# Mutating a nanobody against dihydroorotate dehydrogenase

The target is dihydroorotate dehydrogenase from Gammaproteobacteria: MPLLIFCTCPDADIAEHLARELVAAKLAACVNILPGVRSVYAWQGAIESAGEHLLLIKSHRERYAELEALLKQLHPYDVPEIIALPIERGSADYLHWMNSCLAID

The starting nanobody, numbered sequentially like the target, is: QVQLQESGGGLVQPGGSLRLSCAASGFTSGDSTMSWVRQAPGEGREWVSFIAKGDTYTYYADSVKGRFTIARDNVKNTLYLLMDSLKSDDTAVYYCAKIDLFSPGESLGYWGQGTQVTVSS

Co-folded model of the target and the binder:
Amino acid sequence: MPLLIFCTCPDADIAEHLARELVAAKLAACVNILPGVRSVYAWQGAIESAGEHLLLIKSHRERYAELEALLKQLHPYDVPEIIALPIERGSADYLHWMNSCLAID
Amino acid sequence: QVQLQESGGGLVQPGGSLRLSCAASGFTSGDSTMSWVRQAPGEGREWVSFIAKGDTYTYYADSVKGRFTIARDNVKNTLYLLMDSLKSDDTAVYYCAKIDLFSPGESLGYWGQGTQVTVSS
């Protein structure tokens, strides 16, 4: 099952570092880095916001546990945002390429 | 109450060195991931370095790699940034920070008041 994983981080250099580590470890096929993300949340009874970068990580269920562990190890937050969605559909050639990057099948 | 206080900034010539200190109180620094973050006038914040809880991992921004070293002294509960081969581009206010999140995404953590580093000829 291919997965799309979201992870936020504080600046562009950390985003690039995390992305490169995940791809080099064959835990992600591709990572898109989105700048200009505003995170809005409730904190201690107030609504706060912060600027961040968003990683869109293309991976697979078989790599998720190691992917999460590596992100937590290399992240400057004690509790980073890491959530996953199943990829319900994708183009066959692209999904095949993803599996080959992750050494699946 | 968690408090962080930076010191050791100042005016230095290019090629010079400084050691920044961050005294921590209200928590054990070694049990947390601790960061050095800098901000130049009119610019956004830049994560310069961080050291993971238990000292298991250190990170350096490419702009400072090979020149800066993060360290901590768990006996003194103090975080350090050793800065060598300083350049004018290193001129900024330097903050130590503990980013402690109870919700997804970046939130306000604990920040010191900052220490000014100025590199000029």

All structures and outcomes here come from comparing computed models of the complex, and none is measured.

1. Thr33→Ile in the nanobody's CDR1 and Ser103→Gly in CDR3 are together predicted to strengthen binding, and both are kept. Ile33 still rests on target Pro76 but gives up threonine's hydrogen bond to target Asp78, which now forms a salt bridge with binder Lys53. Binder Phe102 also gains contact with target Tyr41. A nonpolar partner for the proline and a charged one for the aspartate may be the better match.

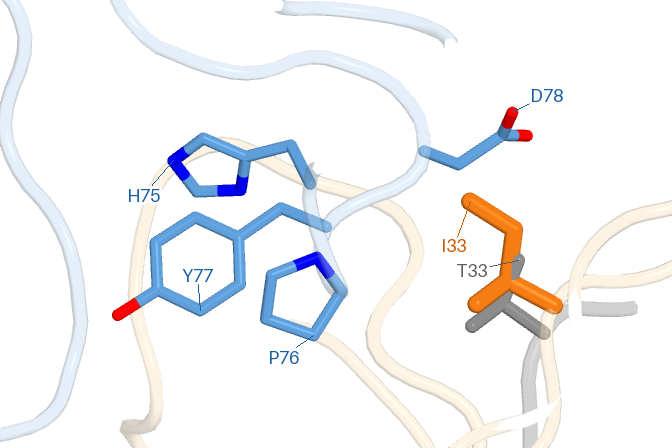
Thr33→Ile, with the old side chain in gray, the new one in orange, and target His75, Pro76, Tyr77 and Asp78 in blue. Here and below, any dashes link polar atoms that lie close in one sampled model; the text follows the consensus of the predictions, so the two can differ.

2. With Phe50→Gly, Tyr59→Arg, Gly103→Arg and Ser107→Gly, the design scores far below the best design so far and cannot be placed reliably on the target. In CDR2, Phe50 had covered target Leu74, His75 and Pro76, and Tyr59 had covered target Ile14 and His17. Losing both rings probably removes much of the buried surface.

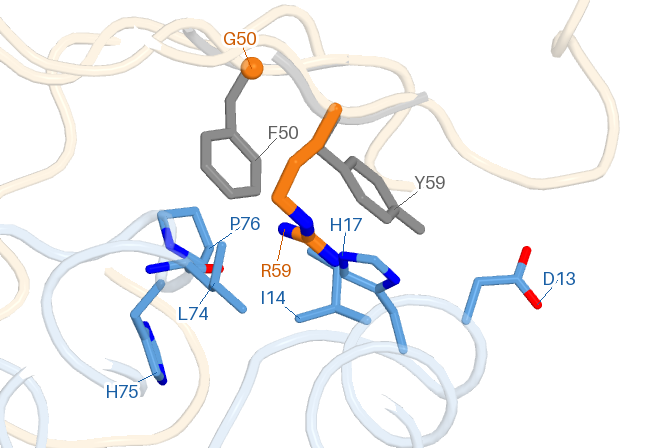
Tyr59→Arg and Phe50→Gly, laid onto the earlier pose near target Ile14, His17, Leu74 and Pro76.

3. Pro104→Ser and Gly105→Pro in CDR3 are predicted to weaken binding. Ser104 keeps the proline's contact with target Ala50 but loses Glu52, and Pro105 finds no lasting partner. Moving the rigid proline may bend the loop unfavorably, despite new hydrogen bonds to target Tyr41 and Tyr77.

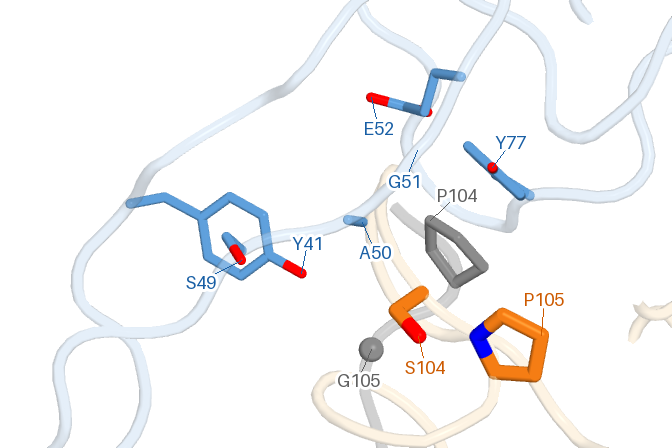
Pro104→Ser and Gly105→Pro beside target Tyr41, Ala50 and Glu52.

4. A design carrying Tyr59→Lys and Gly103→Val is predicted to bind much more weakly, and its pose is uncertain. Lysine would be a poor substitute for a ring that lies on target Ile14 and His17 while hydrogen bonding to the Ile14 backbone. Valine may also restrict CDR3.

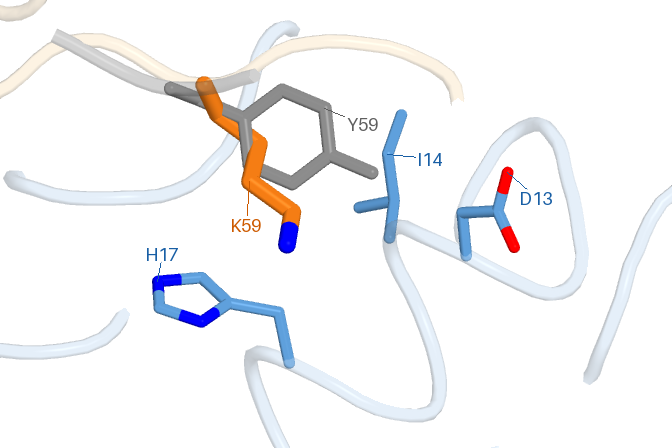
Tyr59→Lys near target Asp13, Ile14 and His17.

5. Leu101→Gly, Glu106→Pro, Ser107→Asn and Leu108→Gly, all in CDR3, score above the best design so far and are carried forward. Glu106 had no steady partner, whereas Pro106 sits against target Ala50, Glu52 and Tyr77. Asn107 trades serine's contacts with target Trp43 and Glu48 for a hydrogen bond to the backbone of target Ser49, and both glycines make only light contact. Adding packing while removing a negative charge near an acidic surface plausibly helps, though no mutation is tested alone.

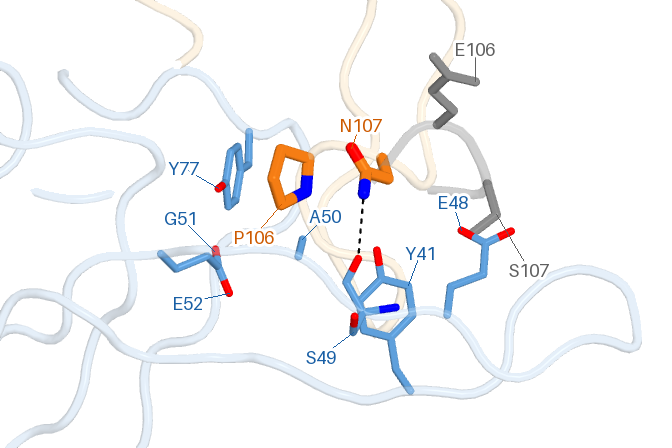
Ser107→Asn and Glu106→Pro near target Ser49, Ala50, Glu52 and Tyr77, with the old binder laid onto the new pose.

6. Ala52→Leu, Ile99→Tyr, Gly105→Met and Pro106→Gln are predicted to weaken binding greatly. Gln106 loses the proline's packing, and Tyr99 loses contact with target Tyr77 and a backbone hydrogen bond to Asp78. Leu52 and Met105 find new contacts, but the nanobody shifts, and its framework Trp47 parts from target Pro10 and Asp11. The added bulk may be pushing it out of place.

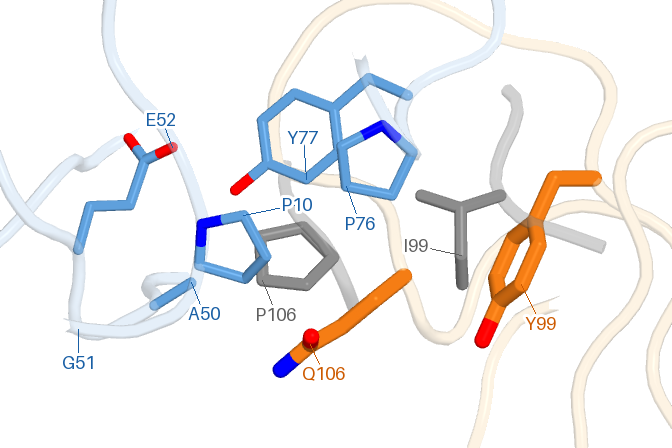
Pro106→Gln and Ile99→Tyr with target Ala50, Glu52, Pro76 and Tyr77.

7. Pairing Ser35→Met with Gly103→Phe gives a design that scores far below the best design so far. The small originals only grazed target Pro76 and Tyr41, respectively. There may be too little room for the larger replacements, but no dependable pose is available to show it.

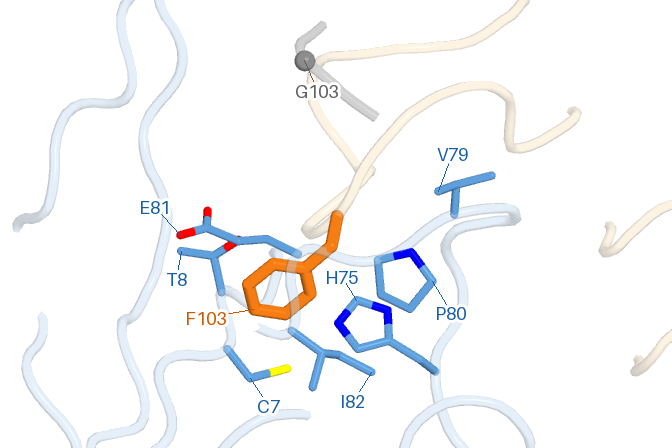
Gly103→Phe, laid onto the earlier pose near target His75, Val79 and Pro80.

8. With Pro104→Met and Gly108→Trp, the nanobody is predicted to bind more weakly. Met104 stays on target Tyr41 and adds a backbone hydrogen bond to it, but loses target Trp43. Trp108 hardly reaches that same tyrosine, so its large ring appears to add little useful surface.

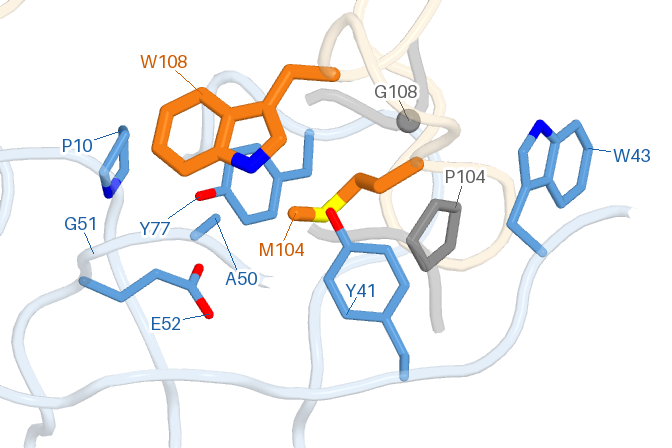
Pro104→Met and Gly108→Trp around target Tyr41 and Trp43.

9. Ala52→Ser in CDR2 and Ile99→Ala in CDR3 are predicted to strengthen binding, and both join the best design so far. Position 52 has no steady target contact before or after. Ala99 lies against target Tyr77 and Asp78, and the backbone hydrogen bond to Asp78 passes from binder position 99 to Gly101. Binder Tyr110 gains a hydrogen bond to target Gln44, while binder Asp100 loses one to target Val79. The smaller side chain may let CDR3 settle more comfortably.

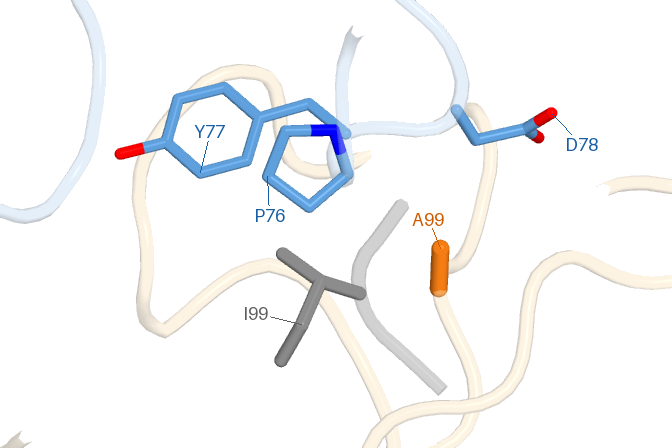
Ile99→Ala beside target Pro76, Tyr77 and Asp78.

10. Phe50→Tyr, Tyr57→Val, Asn107→Val and Gly109→Tyr together score below the best design so far. Both new tyrosines hydrogen bond to the target backbone. However, Val57 loses the bond to target His17, and Val107 loses those that asparagine had been making to target Tyr41, Glu48 and Ser49. Valine's side chain cannot hydrogen bond, and these losses probably outweigh the gains.

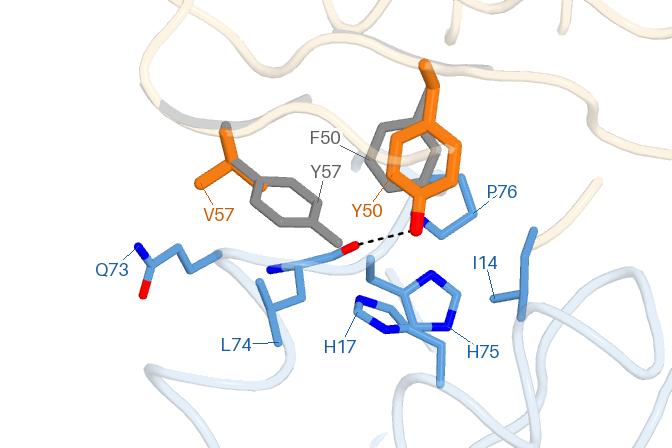
Phe50→Tyr and Tyr57→Val with target His17, Gln73, Leu74 and Pro76.

11. Phe50→Tyr with Ser52→Phe is predicted to weaken binding sharply. Tyr50 hydrogen bonds to the backbone of target Leu74, and Phe52 reaches target Lys72 and Gln73. Meanwhile, binder Pro106 leaves target Ala50 and Glu52, and binder Asn107 stops packing against target Tyr41. The gains in CDR2 seem to come at the expense of CDR3.

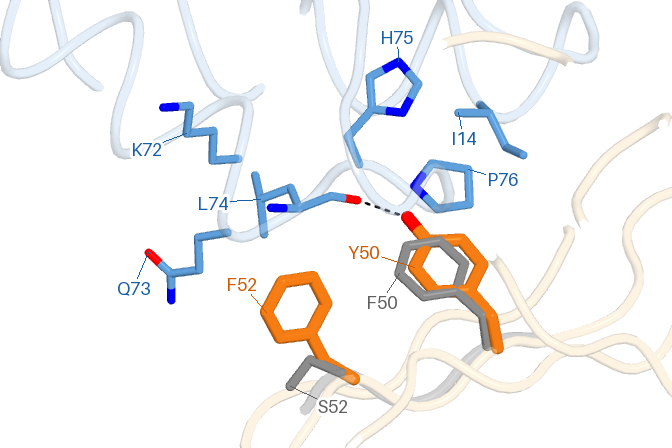
Phe50→Tyr and Ser52→Phe along target Lys72, Gln73, Leu74 and Pro76.

12. The design with Ala99→Val and Gly105→Tyr scores far below the best design so far. Val99 keeps target Tyr77 but loses Asp78, while Tyr105 turns a glancing contact with target Tyr41 into a fuller one. These modest changes do not explain so large a drop.

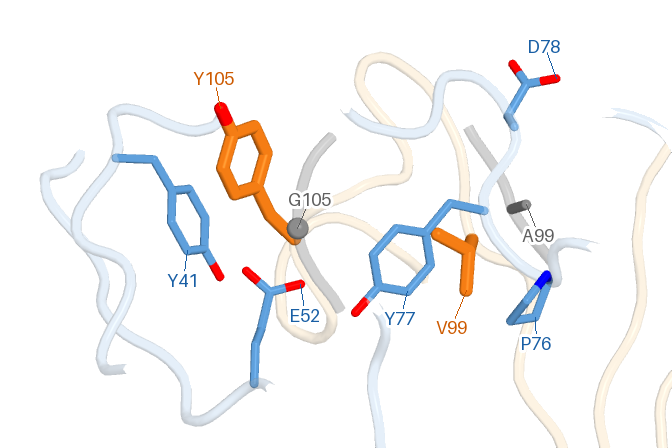
Ala99→Val and Gly105→Tyr near target Tyr41, Tyr77 and Asp78.

13. After Ile33→Met and Pro106→Ser, the nanobody is predicted to bind far more weakly. Met33 still covers target Pro76. Ser106 keeps target Tyr77 and hydrogen bonds to the Asp78 backbone, but abandons Ala50 and Glu52. Binder Asn107 also shifts its packing from target Tyr41 to Tyr77, suggesting that the proline ring helps hold the loop in place.

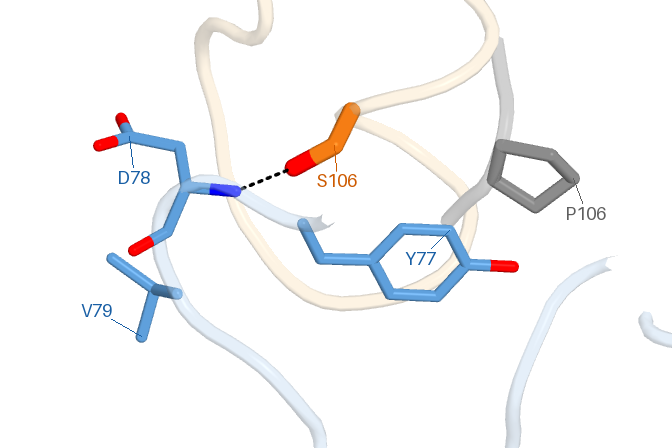
Pro106→Ser near target Tyr77, Asp78 and Val79, with the old binder laid onto the new pose.

14. Tyr57→Val, Asp100→Arg, Pro104→Trp and Asn107→Arg are predicted to weaken binding greatly. Arg107 forms a salt bridge with target Glu48 but loses asparagine's bonds to Tyr41 and Ser49. Arg100 stays on target Trp43, and Trp104 leans on target Tyr77. That apparently cannot make up for Val57 losing target His17, binder Gly101 losing its bond to target Asp78, and binder Pro106 leaving target Ala50 and Glu52.

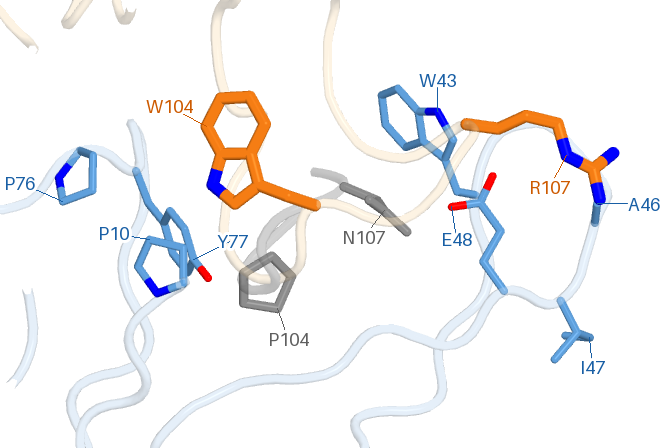
Asn107→Arg and Pro104→Trp near target Trp43, Glu48 and Tyr77, with the old binder laid onto the new pose.

15. Combining Tyr57→Ala and Gly103→Ala yields a design that scores far below the best design so far. Ala57 cannot hydrogen bond to target His17 and only brushes Leu74, where the ring had rested. Ala103 gains contact with target Trp43, but binder Asn107 loses its packing on target Tyr41. The missing tyrosine is a likely cause, though either mutation could contribute.

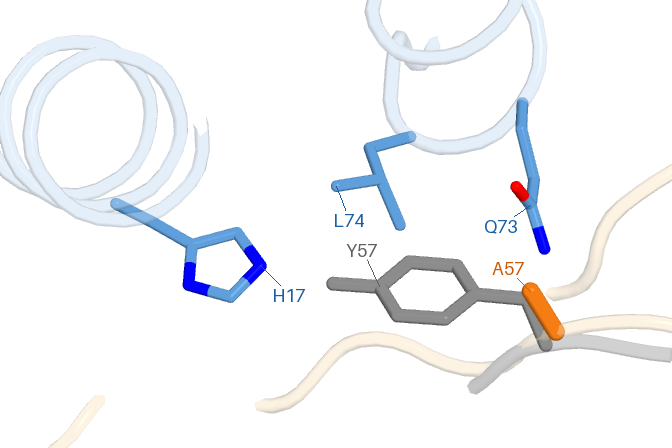
Tyr57→Ala facing target His17, Gln73 and Leu74.

16. With Gly103→Tyr and Gly108→Tyr, the design is predicted to bind more weakly. The rings settle on target Trp43 and Tyr77, respectively, while binder Tyr110 loses its hydrogen bond to target Gln44. The glycines made little contact, so their value may lie in the loop shapes they allow.

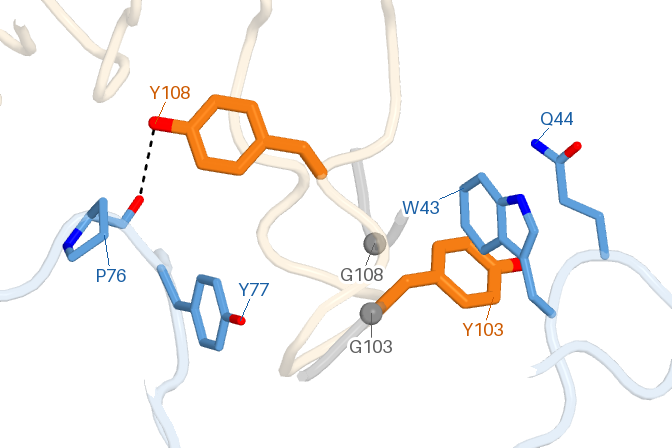
Gly103→Tyr and Gly108→Tyr with target Trp43, Gln44 and Tyr77.

17. Phe50→Met, Tyr59→Val, Gly103→Met and Pro104→Phe score far below the best design so far, leaving no trustworthy pose. Methionine and valine are hydrophobic, but probably cannot reproduce the broad ring contacts around target Pro76 and Ile14. The two CDR3 mutations may add to the damage.

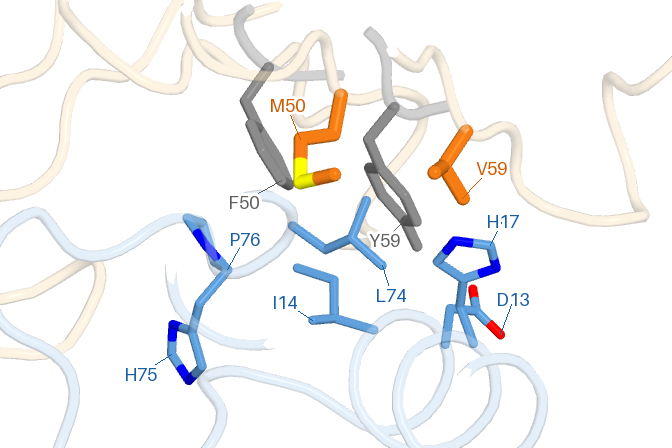
Phe50→Met and Tyr59→Val near target Ile14, His17, Leu74 and Pro76.

18. Ile33→Ala and Tyr57→Trp are predicted to weaken binding severely, and the nanobody's placement becomes uncertain. Alanine offers target Pro76 less surface than isoleucine does. Tryptophan, although aromatic, is larger than tyrosine and lacks its hydroxyl, so it may fit poorly by target His17 and Leu74.

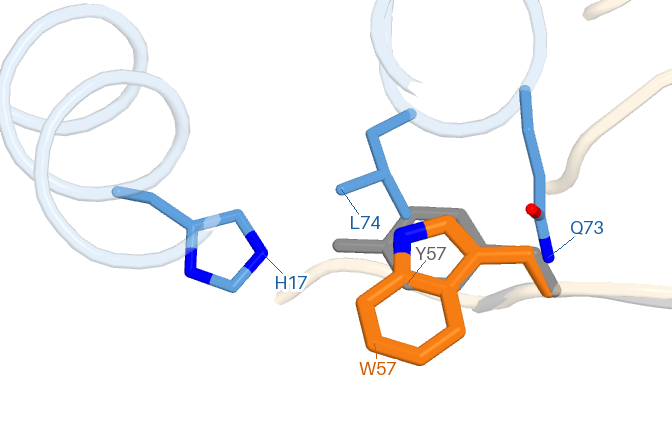
Tyr57→Trp beside target His17, Gln73 and Leu74.

19. A design with Phe50→Arg and Phe102→Met is predicted to bind far more weakly and has no reliable pose. Phe102 only skimmed target Trp43, whereas Phe50 lay across target Leu74, His75 and Pro76. Placing a charge on that largely nonpolar patch is the likelier problem.

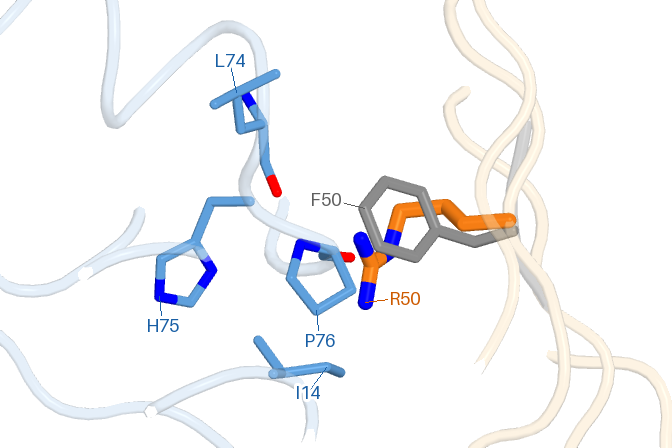
Phe50→Arg, laid onto the earlier pose near target Ile14, Leu74, His75 and Pro76.

Design 9 is the best overall and is predicted to bind far more tightly than the starting nanobody. It carries Thr33→Ile, Ala52→Ser, Ile99→Ala, Leu101→Gly, Ser103→Gly, Glu106→Pro, Ser107→Asn and Leu108→Gly.

Its sequence is: QVQLQESGGGLVQPGGSLRLSCAASGFTSGDSIMSWVRQAPGEGREWVSFISKGDTYTYYADSVKGRFTIARDNVKNTLYLLMDSLKSDDTAVYYCAKADGFGPGPNGGYWGQGTQVTVSS

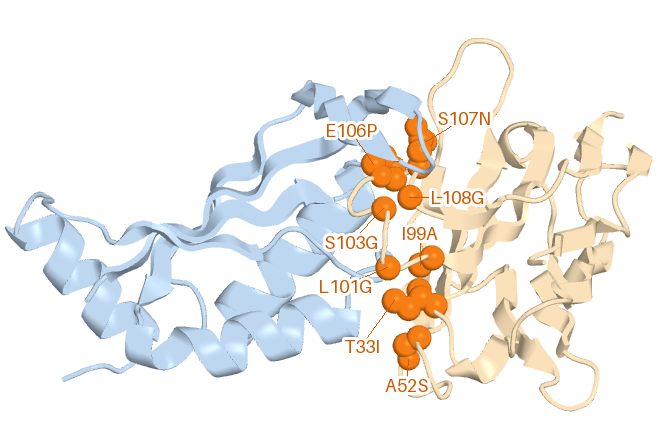
The final complex, with the target in pale blue, the binder in pale orange and the side chains that differ from the start as orange spheres.

Because mutations always come in groups, the preferences at single positions are inferences. The predictions favor an aromatic surface over target Ile14, His17 and Leu74 through Pro76, supplied by binder Trp47, Phe50, Tyr57 and Tyr59, with both tyrosines adding hydrogen bonds. Next to it, they favor nonpolar Ile33 on target Pro76 and positively charged Lys53 opposite target Asp78.

In CDR3, the predictions favor a small Ala99 against target Tyr77 and Asp78, and glycines at binder positions 101, 103 and 108. A rigid Pro106 suits target Ala50, Glu52 and Tyr77, while polar Asn107 bonds to target Tyr41, Glu48 and Ser49, and binder Tyr110 to target Gln44. They disfavor replacing the CDR2 aromatics, putting bulk at binder position 52, or filling CDR3 with large side chains, where new contacts often come at the cost of existing ones.